User: The target is a nucleotidyltransferase family protein from the TACK group.

Target sequence: MLKAVILAGGLGTRLRPYTFMVPKPMLPLGDKPILEHIVCWLSSNGIKDIIIATGYLAHIIEDYFGNGTVVSPDVSIKYVRSAKPLSQGGQLKTVEKVIGKEPFIVTYGDVITDLDLKPLIKFHSEKRGLATLVARKLTTTSRFGVLHIDSDFSLKEWEEKPKTEALVNAGIYIFEPRIFNYIPENQVVSMDKVFQEAMARDERAYVYVSNANFIDIGDTNSYRMAVNEYTKRLGGV

Starting nanobody, numbered sequentially along the chain: EVQLVESGGGVVQPGGSLRLSCVASRITFGYSMMAWYRQTPGNQRDWLATILLPSIPTYADSVKGRFTVSRDNAKNTVYLQMNSLRPEDTALYYCRDRKYRYWGQGTLVTVSS

Predicted structure:
């Protein structure tokens, strides 16, 4: 069965003052921390071998989860601490020595999802790329009218509050271990830069578009919304 | 052995108030995620409130605005202040550290005229 990596080392500055004393993945959502929801989601999909990449206030995460059996008897959790912020790509590099030779899952420590991993794993295996990224559709509506003009500055069109669709990164990946060849050790590297480097060297990455639910907890407002949604929809079942 | 002991339950009239206490022994309390639950006969335990640090409480919709969870780490104690009590709040109330597999005896709250 695949290993999974949870990237949980960020400072959580946009969630201050909550994160002055606790790492963001340890904030409560219902009766358990965000990170426990993520571990439970991985476990429910059959992923039992989990690596948590820690950094900011790592001891709080490590003390809570221990070896993983507090979540389920068959879950195994290992930790890799980083001493400084490395961004997502840099933090991913820190786990290289514990991954081995099989493809592995990577997720962020602040995204709650009901995504089914079985079709994702099959998709990755069939595409045979370096990586598979999970994407969701995001529809945005402009708050303003969008004006189109001709070269003589005459008004051509007025679009009132237009909608656009994009495929946005959901923060869940499958990587082949050779991804580590594209990430320098002990350096701040964002995930987009990892992909840019790999693709510049002729690697292929594929996008898995999903209709699953994703709750991204990036700031105080999104955290409050996540708490409200959890209490209304899930009720701690 | 870790023990969590709930107290402060009793009989109160509708609209009244009670303050429950939960004292923990033999644990490192400072970073424990503590939660309150209640149970009526024949039903599952319902989650009510969670507190990680004094500044990070969360509540179920059913008690939001009426109940306040707090903690005193120096005393290894978590509190549940219950205001504007209703007959449907009658239940056995439990506290729990998320890491533990067992429940204590709880403290009974009865709201009746």
């Amino acid at each position: 069965m695949l290993k999974a990596v949870i990237l949980a080392g960020g400072l959580g500055t946009r969630l201050r003052p909550y994160t002055f004393m606790v790492p963001k993945p340890m904030l409560p959502l219902g009766d358990k921390p965000i990170l426990e929801h993520i571990v439970c989601w991985l476990s429910s999909n059959g992923i039992k071998d989990i690596i948590i990449a820690t950094g900011y206030l790592a001891h709080i995460i490590e003390d809570y989860f221990g070896n993983g059996t507090v979540v389920s008897p068959d879950v195994s959790i290992k930790y890799v601490r980083s001493a400084k912020p490395l961004s997502q790509g840099g933090q991913l590099k820190t786990v290289e020595k514990v991954i081995g030779k099989e493809p592995f899952i990577v997720t962020y420590g602040d995204v709650i999802t009901d995504l089914d991993l079985k079709p994702l794993i099959k998709f990755h295996s069939e595409k045979r790329g370096l990586a598979t990224l999970v994407a969701r559709k995001l529809t945005t509506t402009s708050r303003f009218g969008v004006l189109h003009i001709d070269s003589d500055f005459s008004l051509k069109e007025w679009e009132e509050k237009p909608k656009t669709e994009a495929l946005v990164n959901a923060g869940i990946y499958i990587f082949e271990p050779r991804i580590f060849n594209y990430i320098p050790e002990n350096q701040v590297v964002s995930m987009d830069k990892v992909f840019q480097e790999a693709m510049a060297r002729d690697e292929r990455a594929y996008v898995y578009v999903s209709n699953a639910n994703f709750i991204d907890i990036g700031d105080t407002n999104s955290y409050r919304m996540a708490v409200n949604e959890y209490t209304k929809r899930l009720g701690g079942v | 052995e870790v023990q969590l002991v709930e107290s402060g339950g009793g009989v109160v009239q509708p609209g009244g108030s009670l303050r429950l206490s939960c004292v923990a022994s033999r644990i490192t309390f400072g970073y424990s995620m503590m939660a309150w639950y209640r149970q009526t006969p024949g039903n599952q335990r319902d989650w009510l409130a969670t507190i990680l640090l004094p500044s990070i409480p969360t509540y179920a919709d059913s008690v939001k605005g009426r109940f306040t969870v707090s903690r005193d780490n120096a005393k290894n104690t978590v509190y549940l202040q219950m205001n504007s009590l209703r007959p449907e709040d009658t239940a056995l109330y439990y506290c729990r550290d998320r890491k533990y597999r067992y429940w204590g005896q709880g403290t009974l709250v009865t709201v009746s005229s």

All structures and binding outcomes here are computed, not measured.

The first trial is T50S with S55N. Binder Thr50 rests on target Pro28 and hydrogen-bonds to the Gly30 backbone, while Ser55 grazes target Tyr18. Any binding benefit?

Advisor: None. The pair is a large predicted liability, leaving no reliable bound structure. Serine keeps the hydroxyl but lacks threonine's methyl, which may help it sit against target Pro28, though Asn55 could also contribute. The starting design stays the running best.

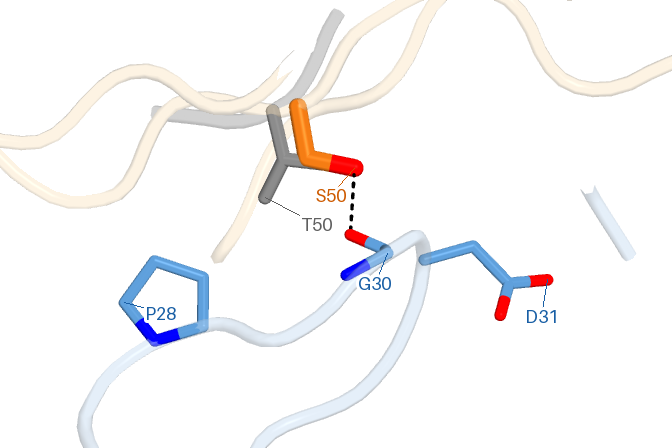
T50S beside target Pro28, Gly30 and Asp31, with the old side chain gray, the new one orange and target residues blue. These views use one predicted model apiece and draw its polar contacts as dashes; the text counts only contacts that most of the models share.

User: Binder Ile56 lies against target Tyr18, Leu27 and Pro28, and Thr58 against target Val227. Is the I56E, T58V variant a stronger binder?

Advisor: No, it's predicted to be much weaker, and its placement is uncertain. The likely problem is glutamate's charge in a hydrophobic patch, where it would shed water without gaining a partner.

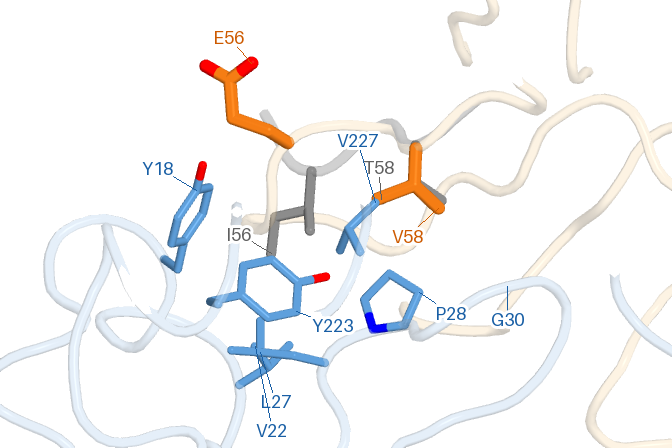
I56E and T58V laid onto the earlier pose, near target Tyr18, Leu27, Pro28 and Val227.

User: Binder Thr50 and Ile56 both touch target Pro28. Does T50Y with I56F make the nanobody bind better?

Advisor: No, predicted binding is far worse, with no dependable complex to inspect. Two aromatic rings may simply overcrowd the space around target Pro28.

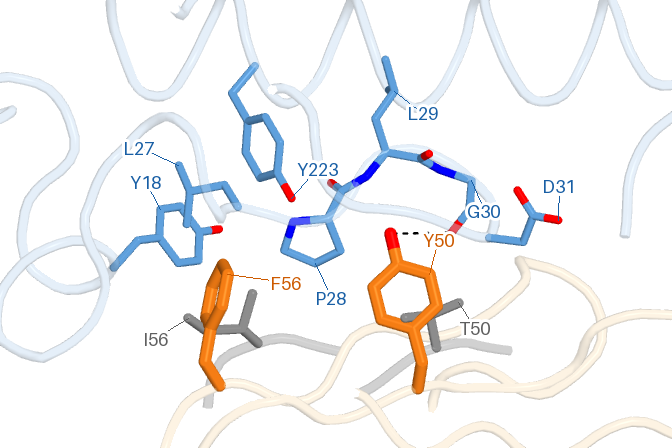
T50Y and I56F near target Tyr18, Leu27, Pro28 and Gly30.

User: Next come Y31L, M33L, L53G and T58V. Binder Tyr31 touches target Ile60, Met33 covers target Pro28, Lys32 and Pro33, Leu53 meets target Met21 and Val22, and Thr58 meets target Val227. Does this set weaken or strengthen binding?

Advisor: Weakens, by prediction. Binder Leu31 adds target Met21 and Val58 adds target Pro28, but Gly53 has no stable contact and Leu33 keeps only target Pro33. Leucine's shorter reach at 33 may be the cost, though the substitutions can't be separated.

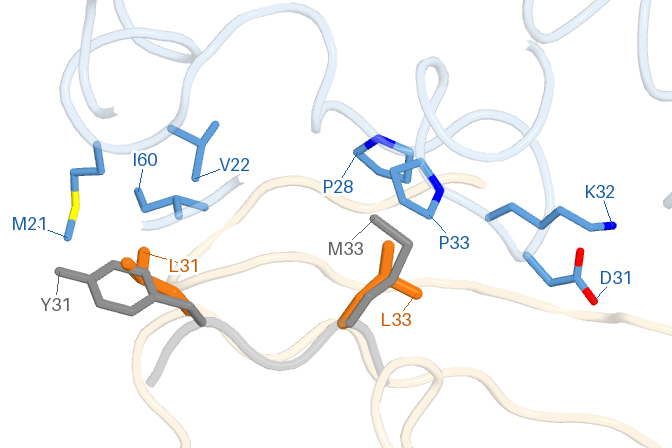
M33L and Y31L with target Met21, Pro28, Pro33 and Ile60.

User: Now M33W with R98H. Binder Met33 covers that same patch, while Arg98 forms salt bridges with target Asp31 and Glu36 and lies against target Tyr64 and the like-charged Lys32. Tighter or looser?

Advisor: Much looser is the prediction, with no convincing docking. Histidine is short and mostly neutral, so it probably can't keep those salt bridges, and tryptophan may be too bulky.

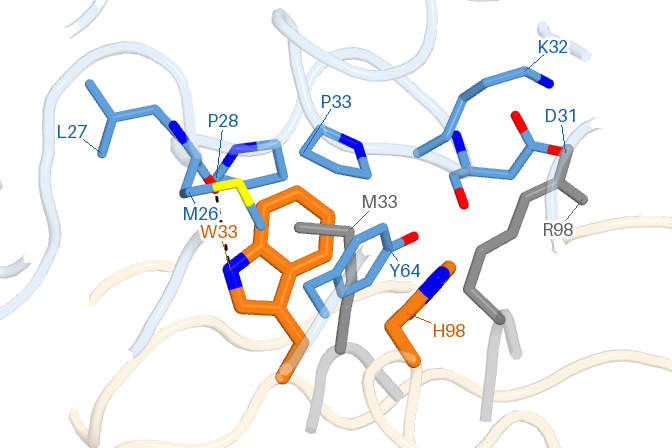
M33W and R98H near target Pro28, Asp31, Lys32 and Tyr64.

User: Still on the starting design, take M33F, L52I, P57T and T58V. Binder Met33 and Thr58 sit as before, Leu52 touches target Val22 and Pro28, and Pro57 has no lasting contact. Any binding benefit?

Advisor: Yes, a predicted benefit, and all four enter the running best. Binder Phe33 keeps methionine's partners and adds target Asp31 and Tyr64. Ile52 retains only target Val22, which binder Ile56 now also reaches. Val58 adds target Pro28, and Thr57 stays out of contact. The flat ring and the nonpolar valine plausibly cover this surface better, but no substitution earns the credit alone.

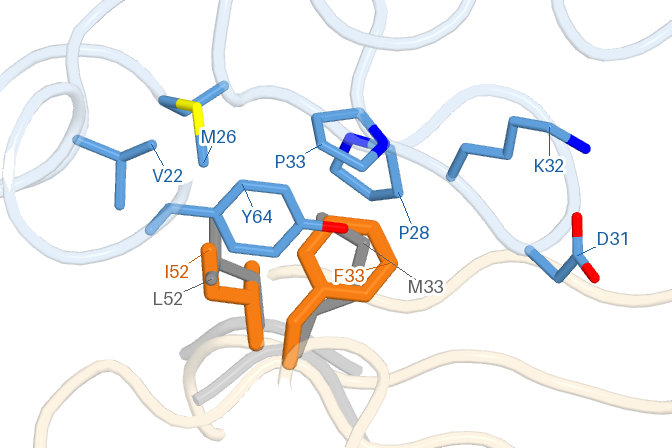
M33F and L52I with target Val22, Pro28, Asp31, Pro33 and Tyr64.

User: Binder Phe33 now spans target Pro28, Asp31, Lys32, Pro33 and Tyr64, while Arg101 only brushes target Val70. Is the F33V, R101K variant a stronger binder?

Advisor: No, it's modelled as weaker. Binder Val33 holds only target Pro33 and Tyr64, and Lys101 skims target Thr69 and Val70. Binder Ile52 regains target Pro28 and Arg98 bonds to the target's Asp31 backbone, but valine seems too small to replace the ring.

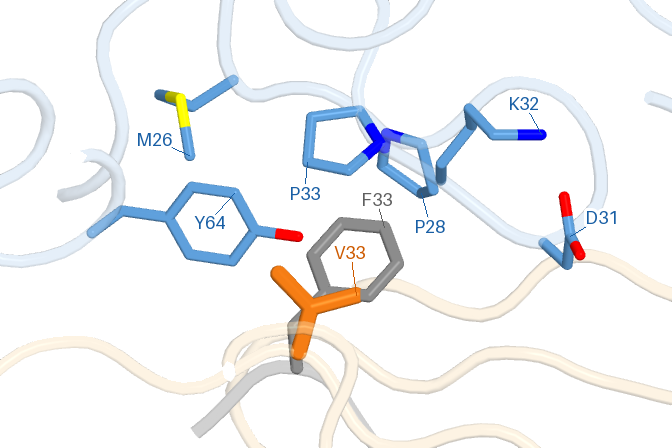
F33V among target Pro28, Lys32, Pro33 and Tyr64.

User: Consider Y31T, F33H, S55L and K99V. Besides Phe33's broad contact, binder Tyr31 touches target Ile60, Ser55 has no regular partner, and Lys99 hydrogen-bonds to the target's Asp63 backbone. Do these weaken or strengthen binding?

Advisor: They sharply weaken predicted binding. Binder His33 bonds to the target's Met26 backbone but loses target Pro28, Asp31 and Lys32. Thr31 hardly reaches target Ile60, and Val99 trades the hydrogen bond for contact with target Tyr64. Binder Arg101 gains a salt bridge to target Glu36, while Arg98 loses its bridge to target Asp31. A smaller, polar ring at 33 may be part of the trouble.

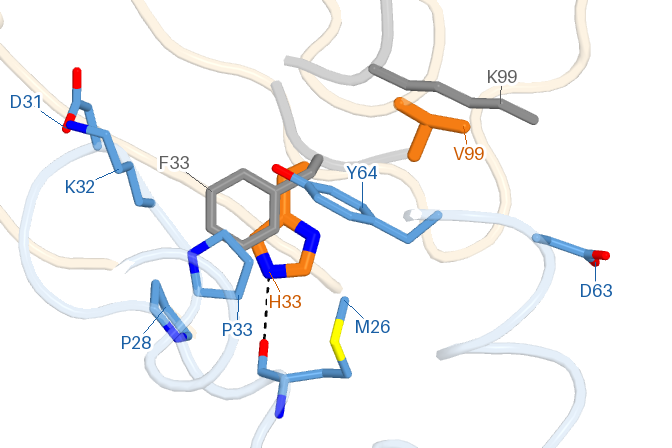
F33H and K99V with target Met26, Pro33, Asp63 and Tyr64.

User: Binder Phe33 shares target Pro28 with Ile56, which also meets target Val22 and Leu27. Does F33V with I56M improve binding?

Advisor: No, computed binding is far worse. Binder Val33 again keeps just target Pro33 and Tyr64, and Met56 exchanges target Val22 for Tyr18. The drop exceeds that for F33V with R101K, suggesting that flexible methionine fits less well than branched isoleucine.

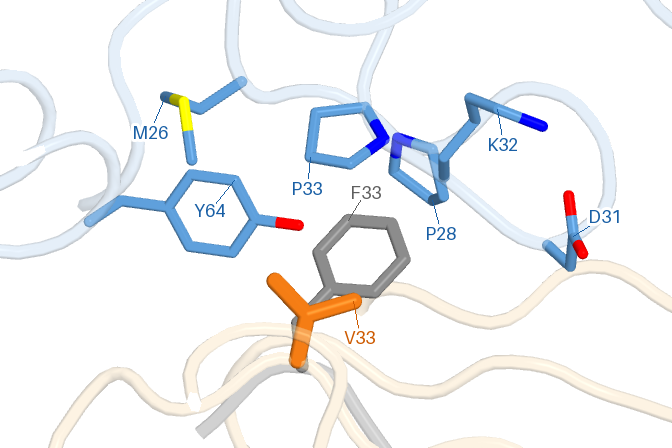
F33V beside target Pro28, Asp31, Pro33 and Tyr64.

User: Next are F33L, L53F, I56Y and K99E. Binder Phe33 and Ile56 meet target Pro28, Leu53 rests on target Met21 and Val22, and Lys99 bonds to the target's Asp63 backbone. Tighter or looser?

Advisor: Far looser in the prediction, with no trustworthy contacts to read. Losing the ring at 33, adding bulk at 53 and 56, and placing a negative charge near target Asp63 could each hurt.

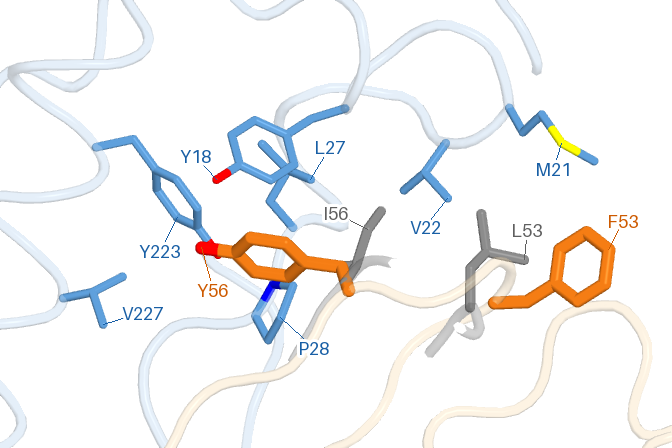
I56Y and L53F superimposed on the earlier pose, near target Tyr18, Met21, Val22 and Pro28.

User: Binder Tyr31 touches target Ile60, Thr50 meets target Pro28 and Gly30, Val58 spans target Pro28 and Val227, and Lys99 reaches target Asp63. Any benefit from Y31H, T50L, V58I and K99L?

Advisor: None. They are a major predicted liability, and the nanobody finds no clear placement. Leucine side chains can't make the hydrogen bonds that Thr50 and Lys99 offer the target's backbone, which may explain some of the loss.

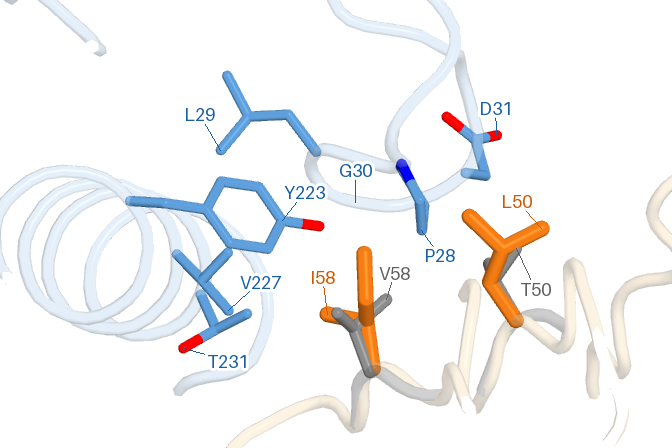
V58I and T50L laid onto the earlier pose, near target Pro28, Gly30 and Val227.

User: Binder Ser32 has no consistent contact, and Leu53 leans on target Met21 and Val22. Is the S32N, L53G variant a stronger binder?

Advisor: Yes, predicted stronger, so both join the running best. Binder Asn32 stays out of contact and Gly53 merely grazes target Val22. However, binder Tyr31 gains target Met21 and Ile52 gains target Met26 and Pro28, although Arg98 loses its bridge to target Asp31. Removing leucine may let neighbours settle closer. L53G also appears in an earlier losing set, so any advantage may depend on context.

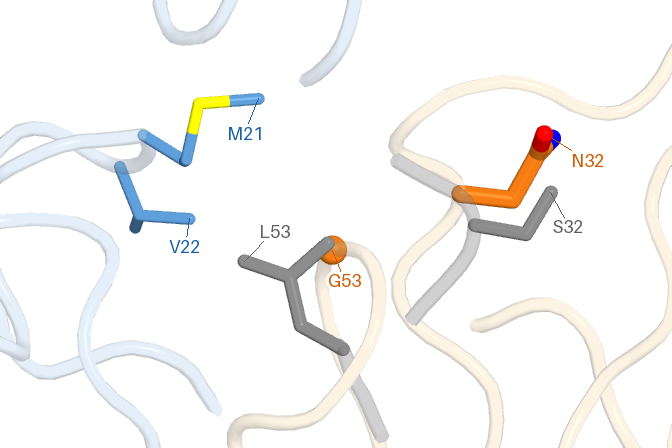
L53G and S32N with target Met21 and Val22.

User: Neither binder Phe29 nor Arg96 keeps contact with the target. Does F29L with R96I make it bind better?

Advisor: Yes, predicted binding goes up, and both are carried forward. Neither new residue engages the target, so direct contacts don't explain it. Binder Arg98 recovers its salt bridge to target Asp31, Lys99 swaps its backbone hydrogen bond for a salt bridge with target Asp63, and Tyr31 leaves target Ile60. The substitutions may act by repositioning the loops.

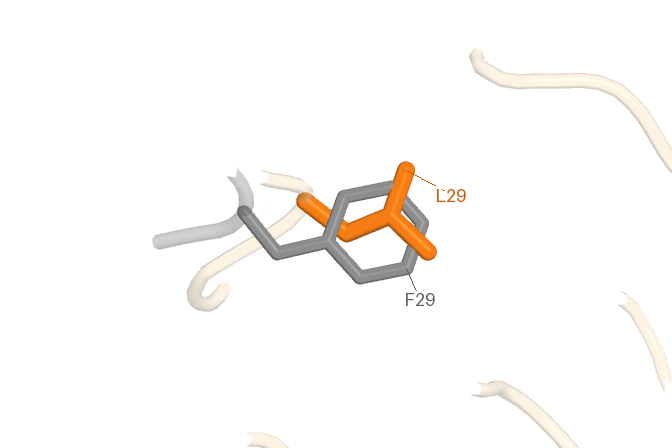
F29L, with no target residue near enough to draw.

User: Binder Phe33 retains its broad contact. Arg101 now forms a salt bridge with target Glu36 and hydrogen bonds with target Tyr64 and the Val70 backbone. Does F33L with R101F weaken or strengthen binding?

Advisor: Weakens it greatly, as modelled. Binder Leu33 touches only target Pro33, Phe101 holds nothing steadily, and Lys99 loses its bridge to target Asp63. Leucine probably underfills the site, while phenylalanine can't supply arginine's charge or hydrogen bonds.

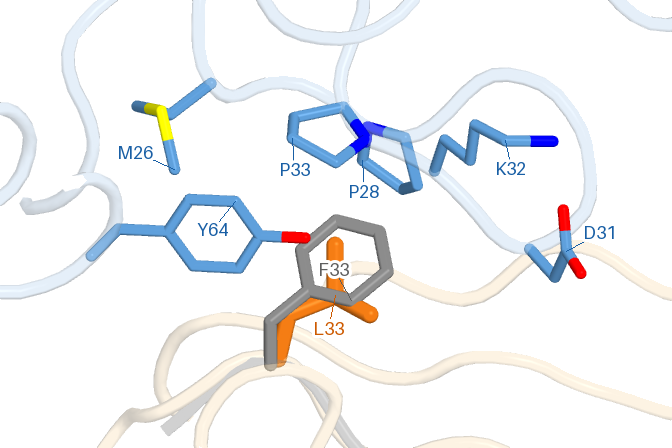
F33L among target Pro28, Lys32, Pro33 and Tyr64.

User: Take I52V, I56T, V58T and R101M. Binder Ile52, Ile56 and Val58 cluster around target Pro28, and Arg101 makes those same polar links. Tighter or looser?

Advisor: Expected to be much looser, with no reliable bound arrangement, so the running best stands. Smaller or more polar side chains likely erode the hydrophobic cluster, and methionine can't form a salt bridge with target Glu36.

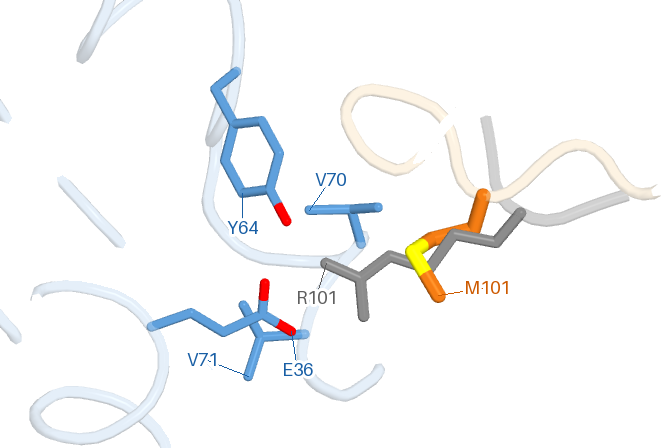
R101M superimposed on the earlier pose, near target Glu36, Tyr64 and Val70.

User: Which design is best overall, and what does this target want?

Advisor: The best carries F29L, S32N, M33F, L52I, L53G, P57T, T58V and R96I. It is predicted to bind far better than the start, with a confidently modelled interface.

Final sequence: EVQLVESGGGVVQPGGSLRLSCVASRITLGYNFMAWYRQTPGNQRDWLATIIGPSITVYADSVKGRFTVSRDNAKNTVYLQMNSLRPEDTALYYCIDRKYRYWGQGTLVTVSS

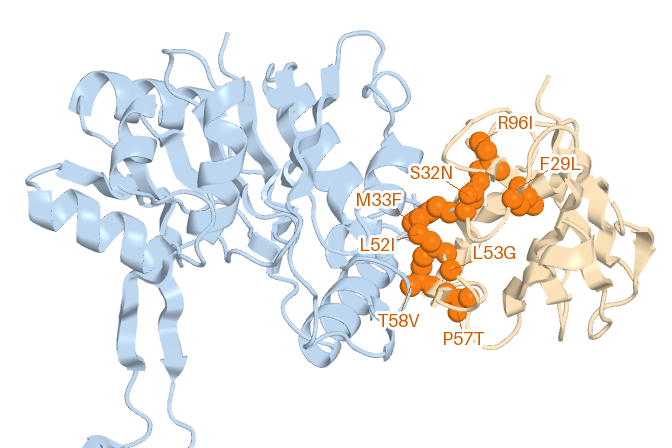
The whole final complex, with the target pale blue, the binder pale orange and side chains that differ from the start as orange spheres.

The predictions favor a snug hydrophobic cover over target Pro28, made of phenylalanine at binder position 33, isoleucines at 52 and 56, and valine at 58. Binder Thr50 adds a hydrogen bond to the target's Gly30 backbone. In the framework, the unchanged Tyr37 and Trp47 meet target Asp31, and Asp61 bonds to target Thr231.

They also favor long, positive side chains facing the target's acids: binder Arg98 for target Asp31 and Glu36, Lys99 for target Asp63, and Arg101 for target Glu36. Positions outside the contact surface, such as binder 29 and 96, are worth varying too.

Every trial combines substitutions, so these preferences are inferences. With that caution, the predictions argue against smaller or polar residues, or tryptophan, at binder position 33, against replacing Thr50 or Ile56, and against removing the positive charges at 98, 99 and 101.